An aspartate, held in a loop just beyond a largely nonpolar helix face, marks this site on bacterial GDP-mannose pyrophosphatase. The binder is a nanobody. All structures and binding effects here are computed estimates, untested by experiment.

Target sequence: MKSDAFGVRASRSVYRGRILDVHEDTVRLPNGSEDVLEIVRHRGAAAVLPLYGPEDCQAGTGPDVVLLRQYRYAAGGTLWEAPAGKLDEGEAPESCAARELEEEAGIKASRLIPVTTLLTTPGFSDERVHLFLATGLQEGRQALEEHEVIECHRMPLAKAVALVLSGDIVDGKTVSLVLMAAIAPAVWGG

Starting nanobody: QVQLQESGGGLVQAGGSLRLSCAASGSTGIIIDMGWYRQAPGKQRELVAHSSIGGRTKYADSVKGRFTISRDNAKNTVYLQMNSLKPEDTAVYYCNALFISGSFRLYEYWGQGTQVTVSS

Folding the sequences together gives this model.
């Protein structure tokens, strides 16, 4: 008998907008009690940090990364971000990462290396962002949507790390990718 | 090793201005933060102002509106423009810098200090 099984007992849609899909879920918690939790449903996303390794940099320089300056109203301004976007219906995370990299940064990659899946705000959302590193970079075709305000910046990875440490990069997926690239170069061939 | 070279201190009358500069030499990395601390006789060292690599600034409340920090990344130099100086600004001013090397190690450096004296 599974009378003590944890999980959702009921779910009620409270608000469905263009971006947000908010539910009240009645859940059985691990201590046996029930509670009603407000949960934002999210389809998921992929984020990708493009890396230029030693073969793409002047000797004694690099590695380099590409980051975006992207306007975010909710954050109060422009942020440093890795290329990223929501999964399309039925889309694999790797395919999303490749698509968003090309659309936002105009870059194709011959290798996409999965790093981890980031839970952004597990206190109230099931959003998962699949994190990738990209190598073997080639020129592609940038295709920004009309409302996107994005500038692309190639910089040394060491500068990106400095921007994280100074508090100038505060976007969670970007902090994670930059630091992972820096501390584990063997993962991507750095 | 990185060395921090301060200049611009001296004696000035109340209401006057001074401009401090601090140049980093021997660099093997990227400056994360640079800034100024000060220490008056009998007091603890206190932050005056700092500037991040991304251009963010922070000031002690006692100097806001009078002091301006700026940075020349090409020269690895930070400046402190001190206007409307008061006798209570009298202190030794120390340059401070936090560096990250290409191997991602952090190093903190301090200058020798430069005396600022504001006469009433």

Numbering runs sequentially along each chain, without an antibody scheme. The binder's CDR2 loop meets that aspartate, Asp168, while CDR1 and CDR3 cover the helix. Each variant is built on the template, meaning the best design so far.

If glutamine in place of Gly55 and glutamate in place of Arg56 are tested, the variant should come out far behind the template. In CDR2, Gly55 grazes target Asp168, while Arg56 rests against it and hydrogen-bonds to the target's Ser166 backbone. The variant has no reliable pose, but an acid beside Asp168 plausibly brings repulsion.

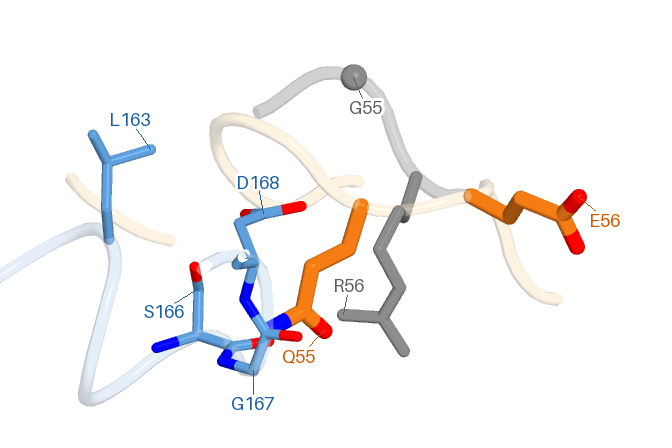
Gln55 and Glu56 overlaid on the template's pose near target Ser166 and Asp168, with old side chains gray, new ones orange and target residues blue. These views use one predicted model apiece and draw its polar contacts as dashes; only those that persist from model to model count as bonds in the text.

With glutamate in place of Ile32, serine in place of Gly54 and valine in place of Ile100, predicted binding is weaker. The isoleucines cover target Val161, Ala162, Leu165 and Ser166, and the Gly54 backbone hydrogen-bonds to target Asp168. The new contacts are uncertain, though burying a charge against the helix may be costly.

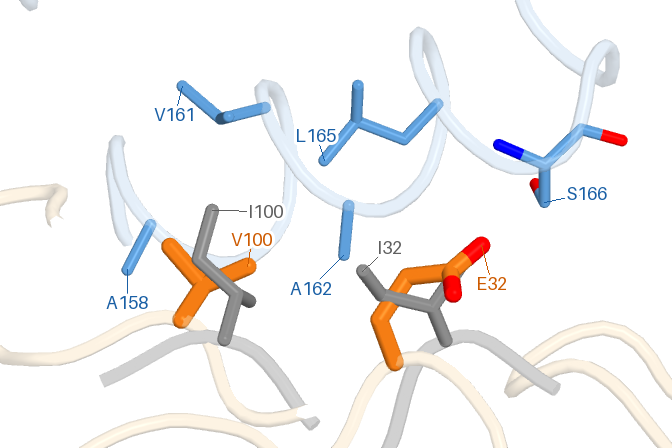
Glu32 and Val100 near target Val161, Ala162 and Leu165.

If we introduce alanine in place of Gly55 and leucine in place of Phe104, we expect looser binding. The CDR3 ring spans target Leu157, Ala158, Val161 and Ala182. Leucine may fill that patch less well, although no dependable pose emerges and alanine could also contribute.

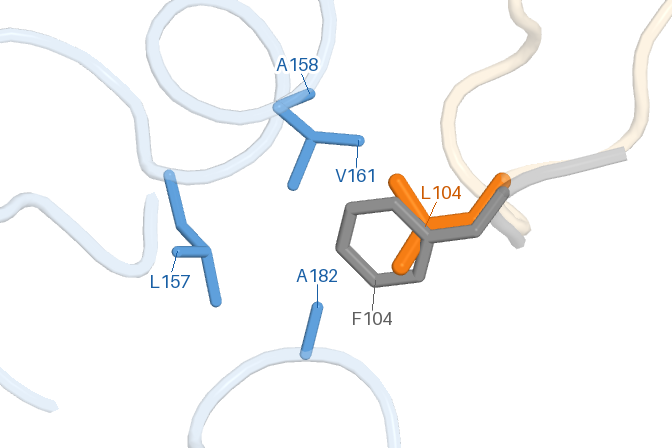
Leu104 near target Leu157, Val161 and Ala182.

Tyrosine in place of Ser52, with tryptophan in place of Ile100, should finish far behind the template. Ser52 hydrogen-bonds to target Asp168, and Ile100 leans on target Val161. The variant cannot be placed with confidence; perhaps the larger rings crowd these spots.

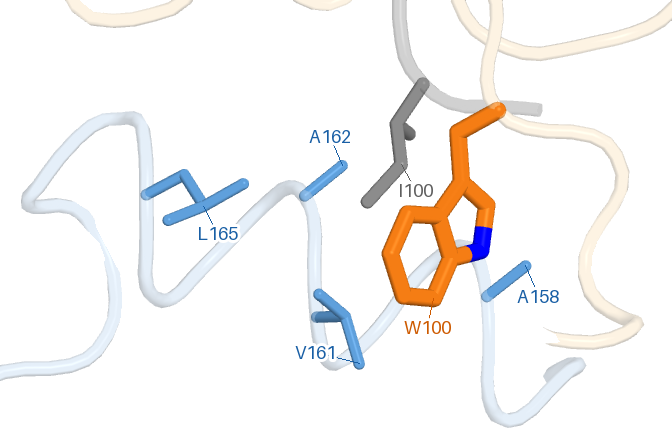
Trp100 near target Val161 and Leu165.

In the variant with threonine in place of Asp33 and tyrosine in place of both Gly102 and Phe104, modeled binding is much stronger. Tyr102 reaches target Thr61, Pro156 and Ala158, where glycine makes no lasting contact. Position 33 still grazes target Ser166, and 104 keeps its partners. The added ring surface is a likely contributor, though its effect is not isolated. All three replacements enter the template.

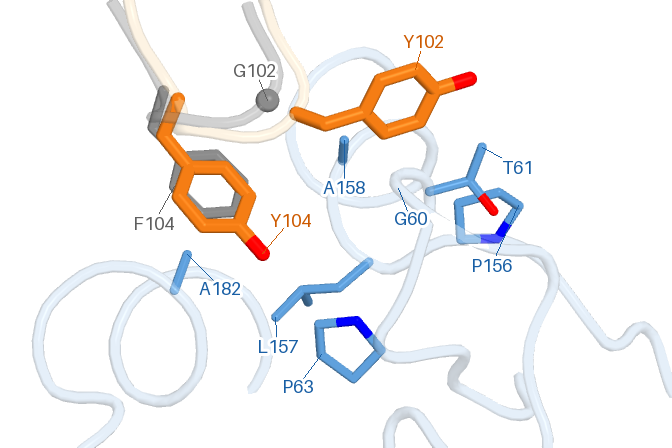
Tyr102 and Tyr104 near target Thr61, Pro156 and Leu157.

Introducing tyrosine in place of Ser52 and asparagine in place of Ile53 is predicted to loosen binding. Tyr52 trades the hydrogen bond to target Asp168 for contact with Ser166. Of Ile53's target partners, Lys159, Ala162 and Leu163, asparagine keeps only the last. A new salt bridge from binder Arg56 to Asp168 apparently fails to compensate.

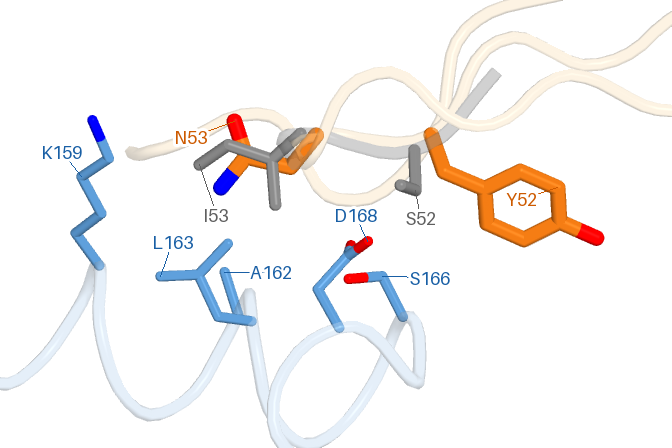
Tyr52 and Asn53 near target Leu163, Ser166 and Asp168.

Tested together, asparagine in place of Ile53, alanine in place of Tyr102 and phenylalanine in place of Tyr104 should trail the template. Asn53 again holds only target Leu163, and Ala102 merely brushes target Ala158. Phe104 keeps the same partners, so lost packing at the other two positions seems the likelier cause.

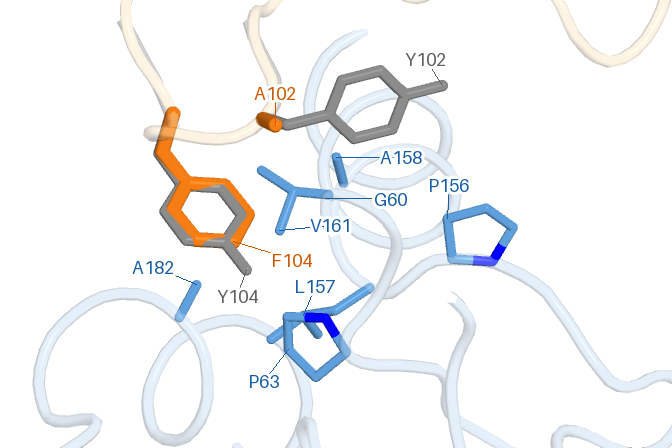
Ala102 and Phe104 near target Pro156, Ala158 and Val161.

With serine in place of Ile30 and arginine in place of Tyr102, the computed bond with the target is weaker. Ile30, in CDR1, lies against target Ala158 and Lys159, which serine only skims. Arg102 hydrogen-bonds to the target backbone from Gly60 to Gly62 but leaves Pro156 and Ala158. These polar gains may not repay the lost nonpolar contact.

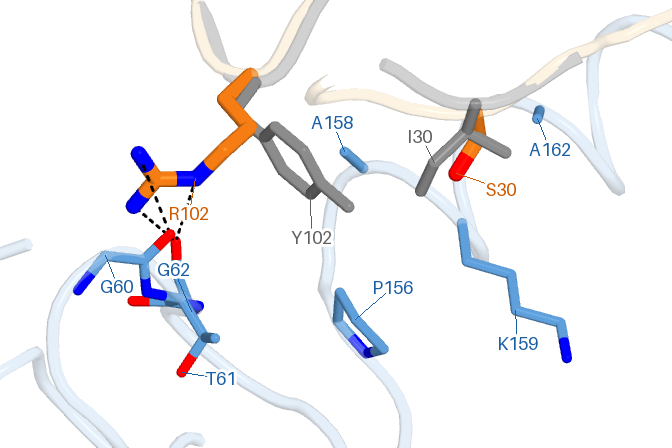
Ser30 and Arg102 near target Thr61, Ala158 and Lys159.

If we put asparagine in place of Thr33, leucine in place of Ile53 and glutamate in place of Tyr102, we expect much looser binding. Asn33 changes little, Leu53 loses target Lys159, and Glu102 finds no stable partner. Despite gains at binder Ile30 and Arg56, Ile100 releases target Val161 and Tyr104 releases target Leu157, suggesting a wider loosening of CDR3.

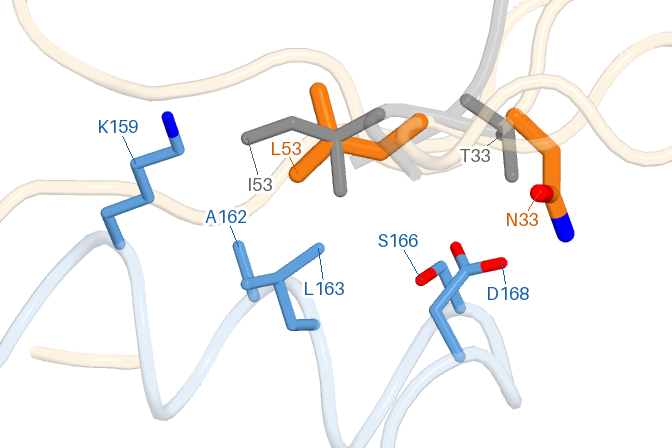
Asn33 and Leu53 near target Ala162, Leu163 and Ser166.

Serine in place of Ile53, with leucine in place of Gly54, should come out ahead of the template. Ser53 retains only a faint touch on target Leu163, but Leu54 settles against target Trp80, Leu163 and Asp168, where glycine offers a backbone hydrogen bond. The nonpolar anchor appears to shift one position along CDR2. Both replacements are carried forward.

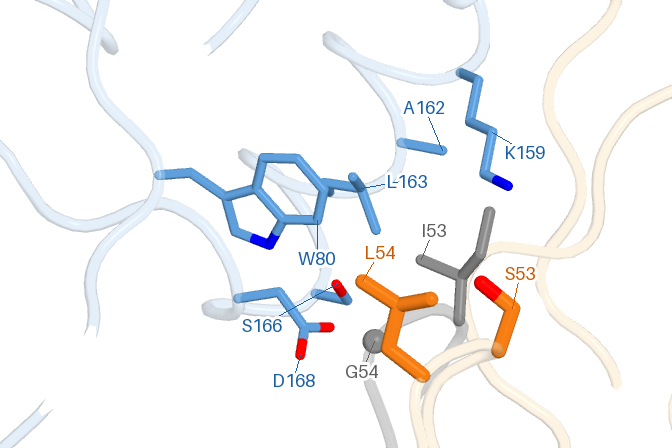
Ser53 and Leu54 near target Trp80, Leu163 and Asp168.

With arginine in place of Ser53, phenylalanine in place of Tyr102 and proline in place of Leu106, predicted binding is far weaker. Ser53 and Leu106 only graze target Leu163 and Leu165, and no trustworthy pose shows what changes. Arginine's bulk, the missing hydroxyl at 102 or proline's backbone constraint could each matter.

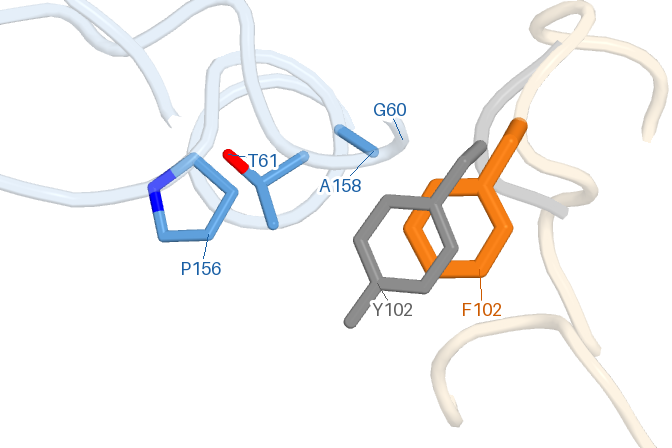
Phe102 near target Thr61, Pro156 and Ala158.

If we introduce leucine in place of Ile30 and phenylalanine in place of Leu54, binding should be much looser. Leu30 keeps target Ala158 and Lys159. Phe54 exchanges target Leu163 for Arg69, and binder Arg56 loses its hydrogen bond to target Ser166. The larger ring may push CDR2 out of position.

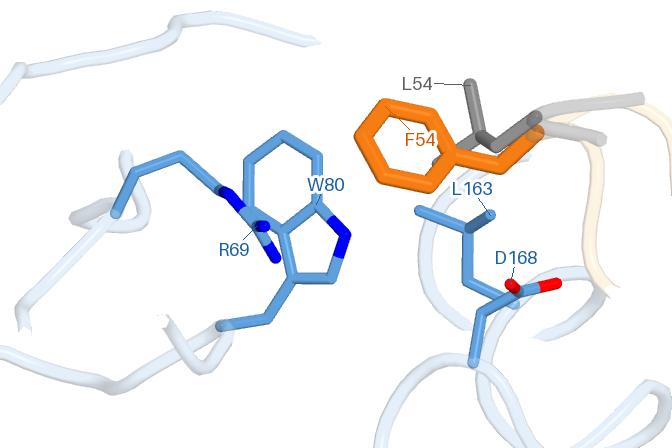
Phe54 near target Arg69, Trp80 and Leu163.

Leucine in place of Gly29, with phenylalanine in place of Tyr104, is predicted to beat the template. Position 29, in CDR1, has no persistent target contact either way, and 104 keeps its partners. Binder Thr33 settles onto target Ser166, while Tyr102 leaves target Ala158. These contacts do not clearly explain the gain. Both replacements join the template.

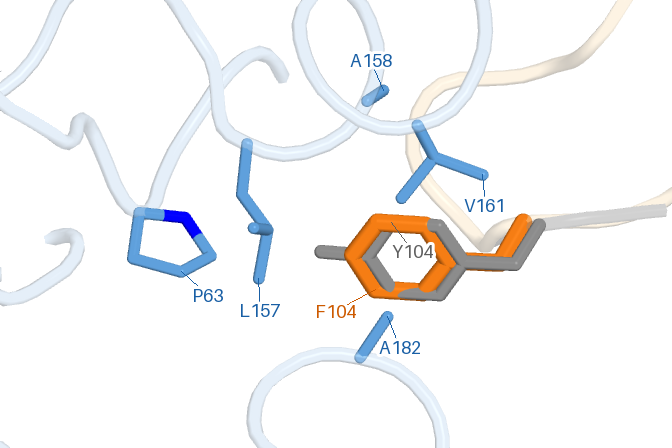
Phe104 near target Leu157, Val161 and Ala182.

In the variant with leucine in place of Ile32 and alanine in place of Arg56, modeled binding is far weaker. Ile32 fits against target Ala162, Leu165 and Ser166, and Arg56 now hydrogen-bonds to the target backbone at Ser166 and Gly167. The new pose is unresolved, but alanine's side chain cannot make those bonds, and leucine's different branching may fit poorly.

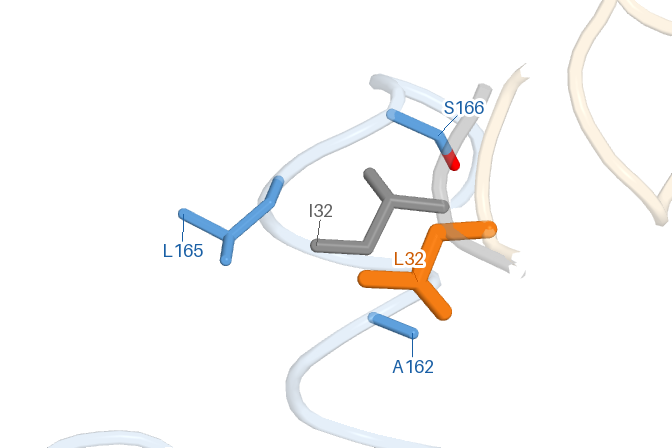
Leu32 overlaid on the template's pose near target Ala162, Leu165 and Ser166.

If we introduce methionine in place of Phe99 and tyrosine in place of Phe104, we expect roughly steady binding. Neither residue at 99 engages the target, Tyr104 covers the same patch, and binder Tyr102 regains target Ala158. The extra hydroxyl seems tolerated, and the template stays unchanged.

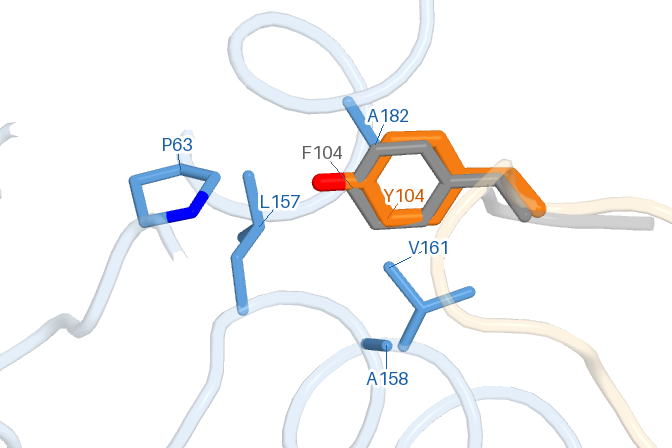
Tyr104 near target Leu157, Ala158 and Val161.

Aspartate in place of Ser101, tyrosine in place of Phe104 and glutamate in place of Arg105 should come out about level with the template, which is retained. Position 101 still brushes target Ala158, 104 keeps its partners and 105 has none. The acids probably sit too far toward the edge to matter.

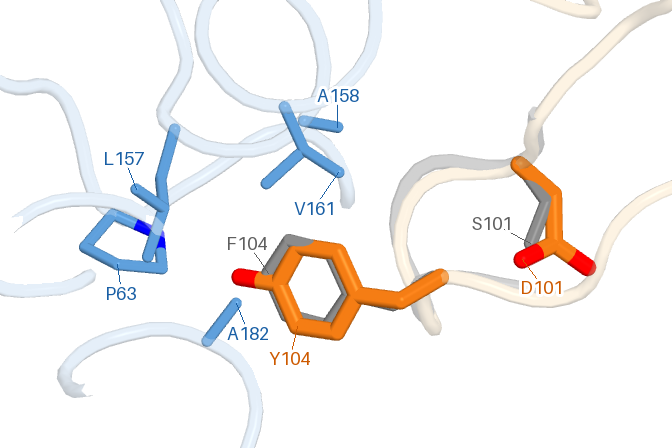
Asp101 and Tyr104 near target Leu157, Ala158 and Ala182.

The best design overall carries Leu29, Thr33, Ser53, Leu54 and Tyr102. It is predicted to bind far better than the starting nanobody, with moderate confidence in its modeled interface.

Final nanobody: QVQLQESGGGLVQAGGSLRLSCAASGSTLIIITMGWYRQAPGKQRELVAHSSSLGRTKYADSVKGRFTISRDNAKNTVYLQMNSLKPEDTAVYYCNALFISYSFRLYEYWGQGTQVTVSS

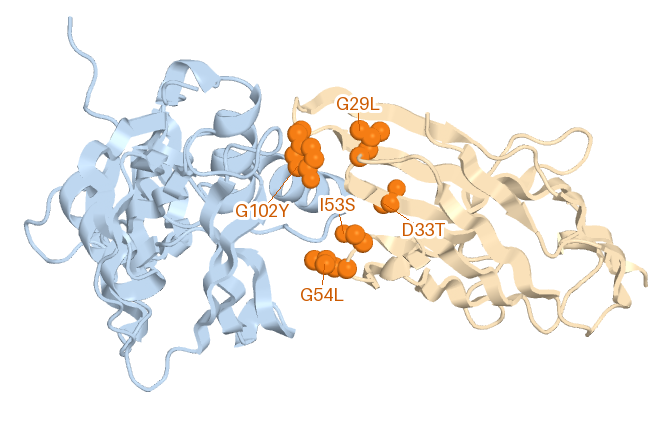
The final complex, with the target pale blue, the binder pale orange and side chains that differ from the start as orange spheres.

The predictions favor nonpolar cover for the target helix: isoleucines at binder positions 30, 32 and 100, and phenylalanine or tyrosine at 104. They also favor tyrosine at 102, reaching target Thr61 and Pro156, and leucine at 54 beside a small residue at 53, reaching target Trp80 and Leu163. Around target Asp168, they prefer binder Ser52 and Arg56 as hydrogen-bond donors.

Because the replacements come in groups, what to avoid remains an inference: acids at 32, 56 or 102, bulky rings at 52, 54 or 100, proline at 106, and small side chains that give up contact at 30, 56 or 102.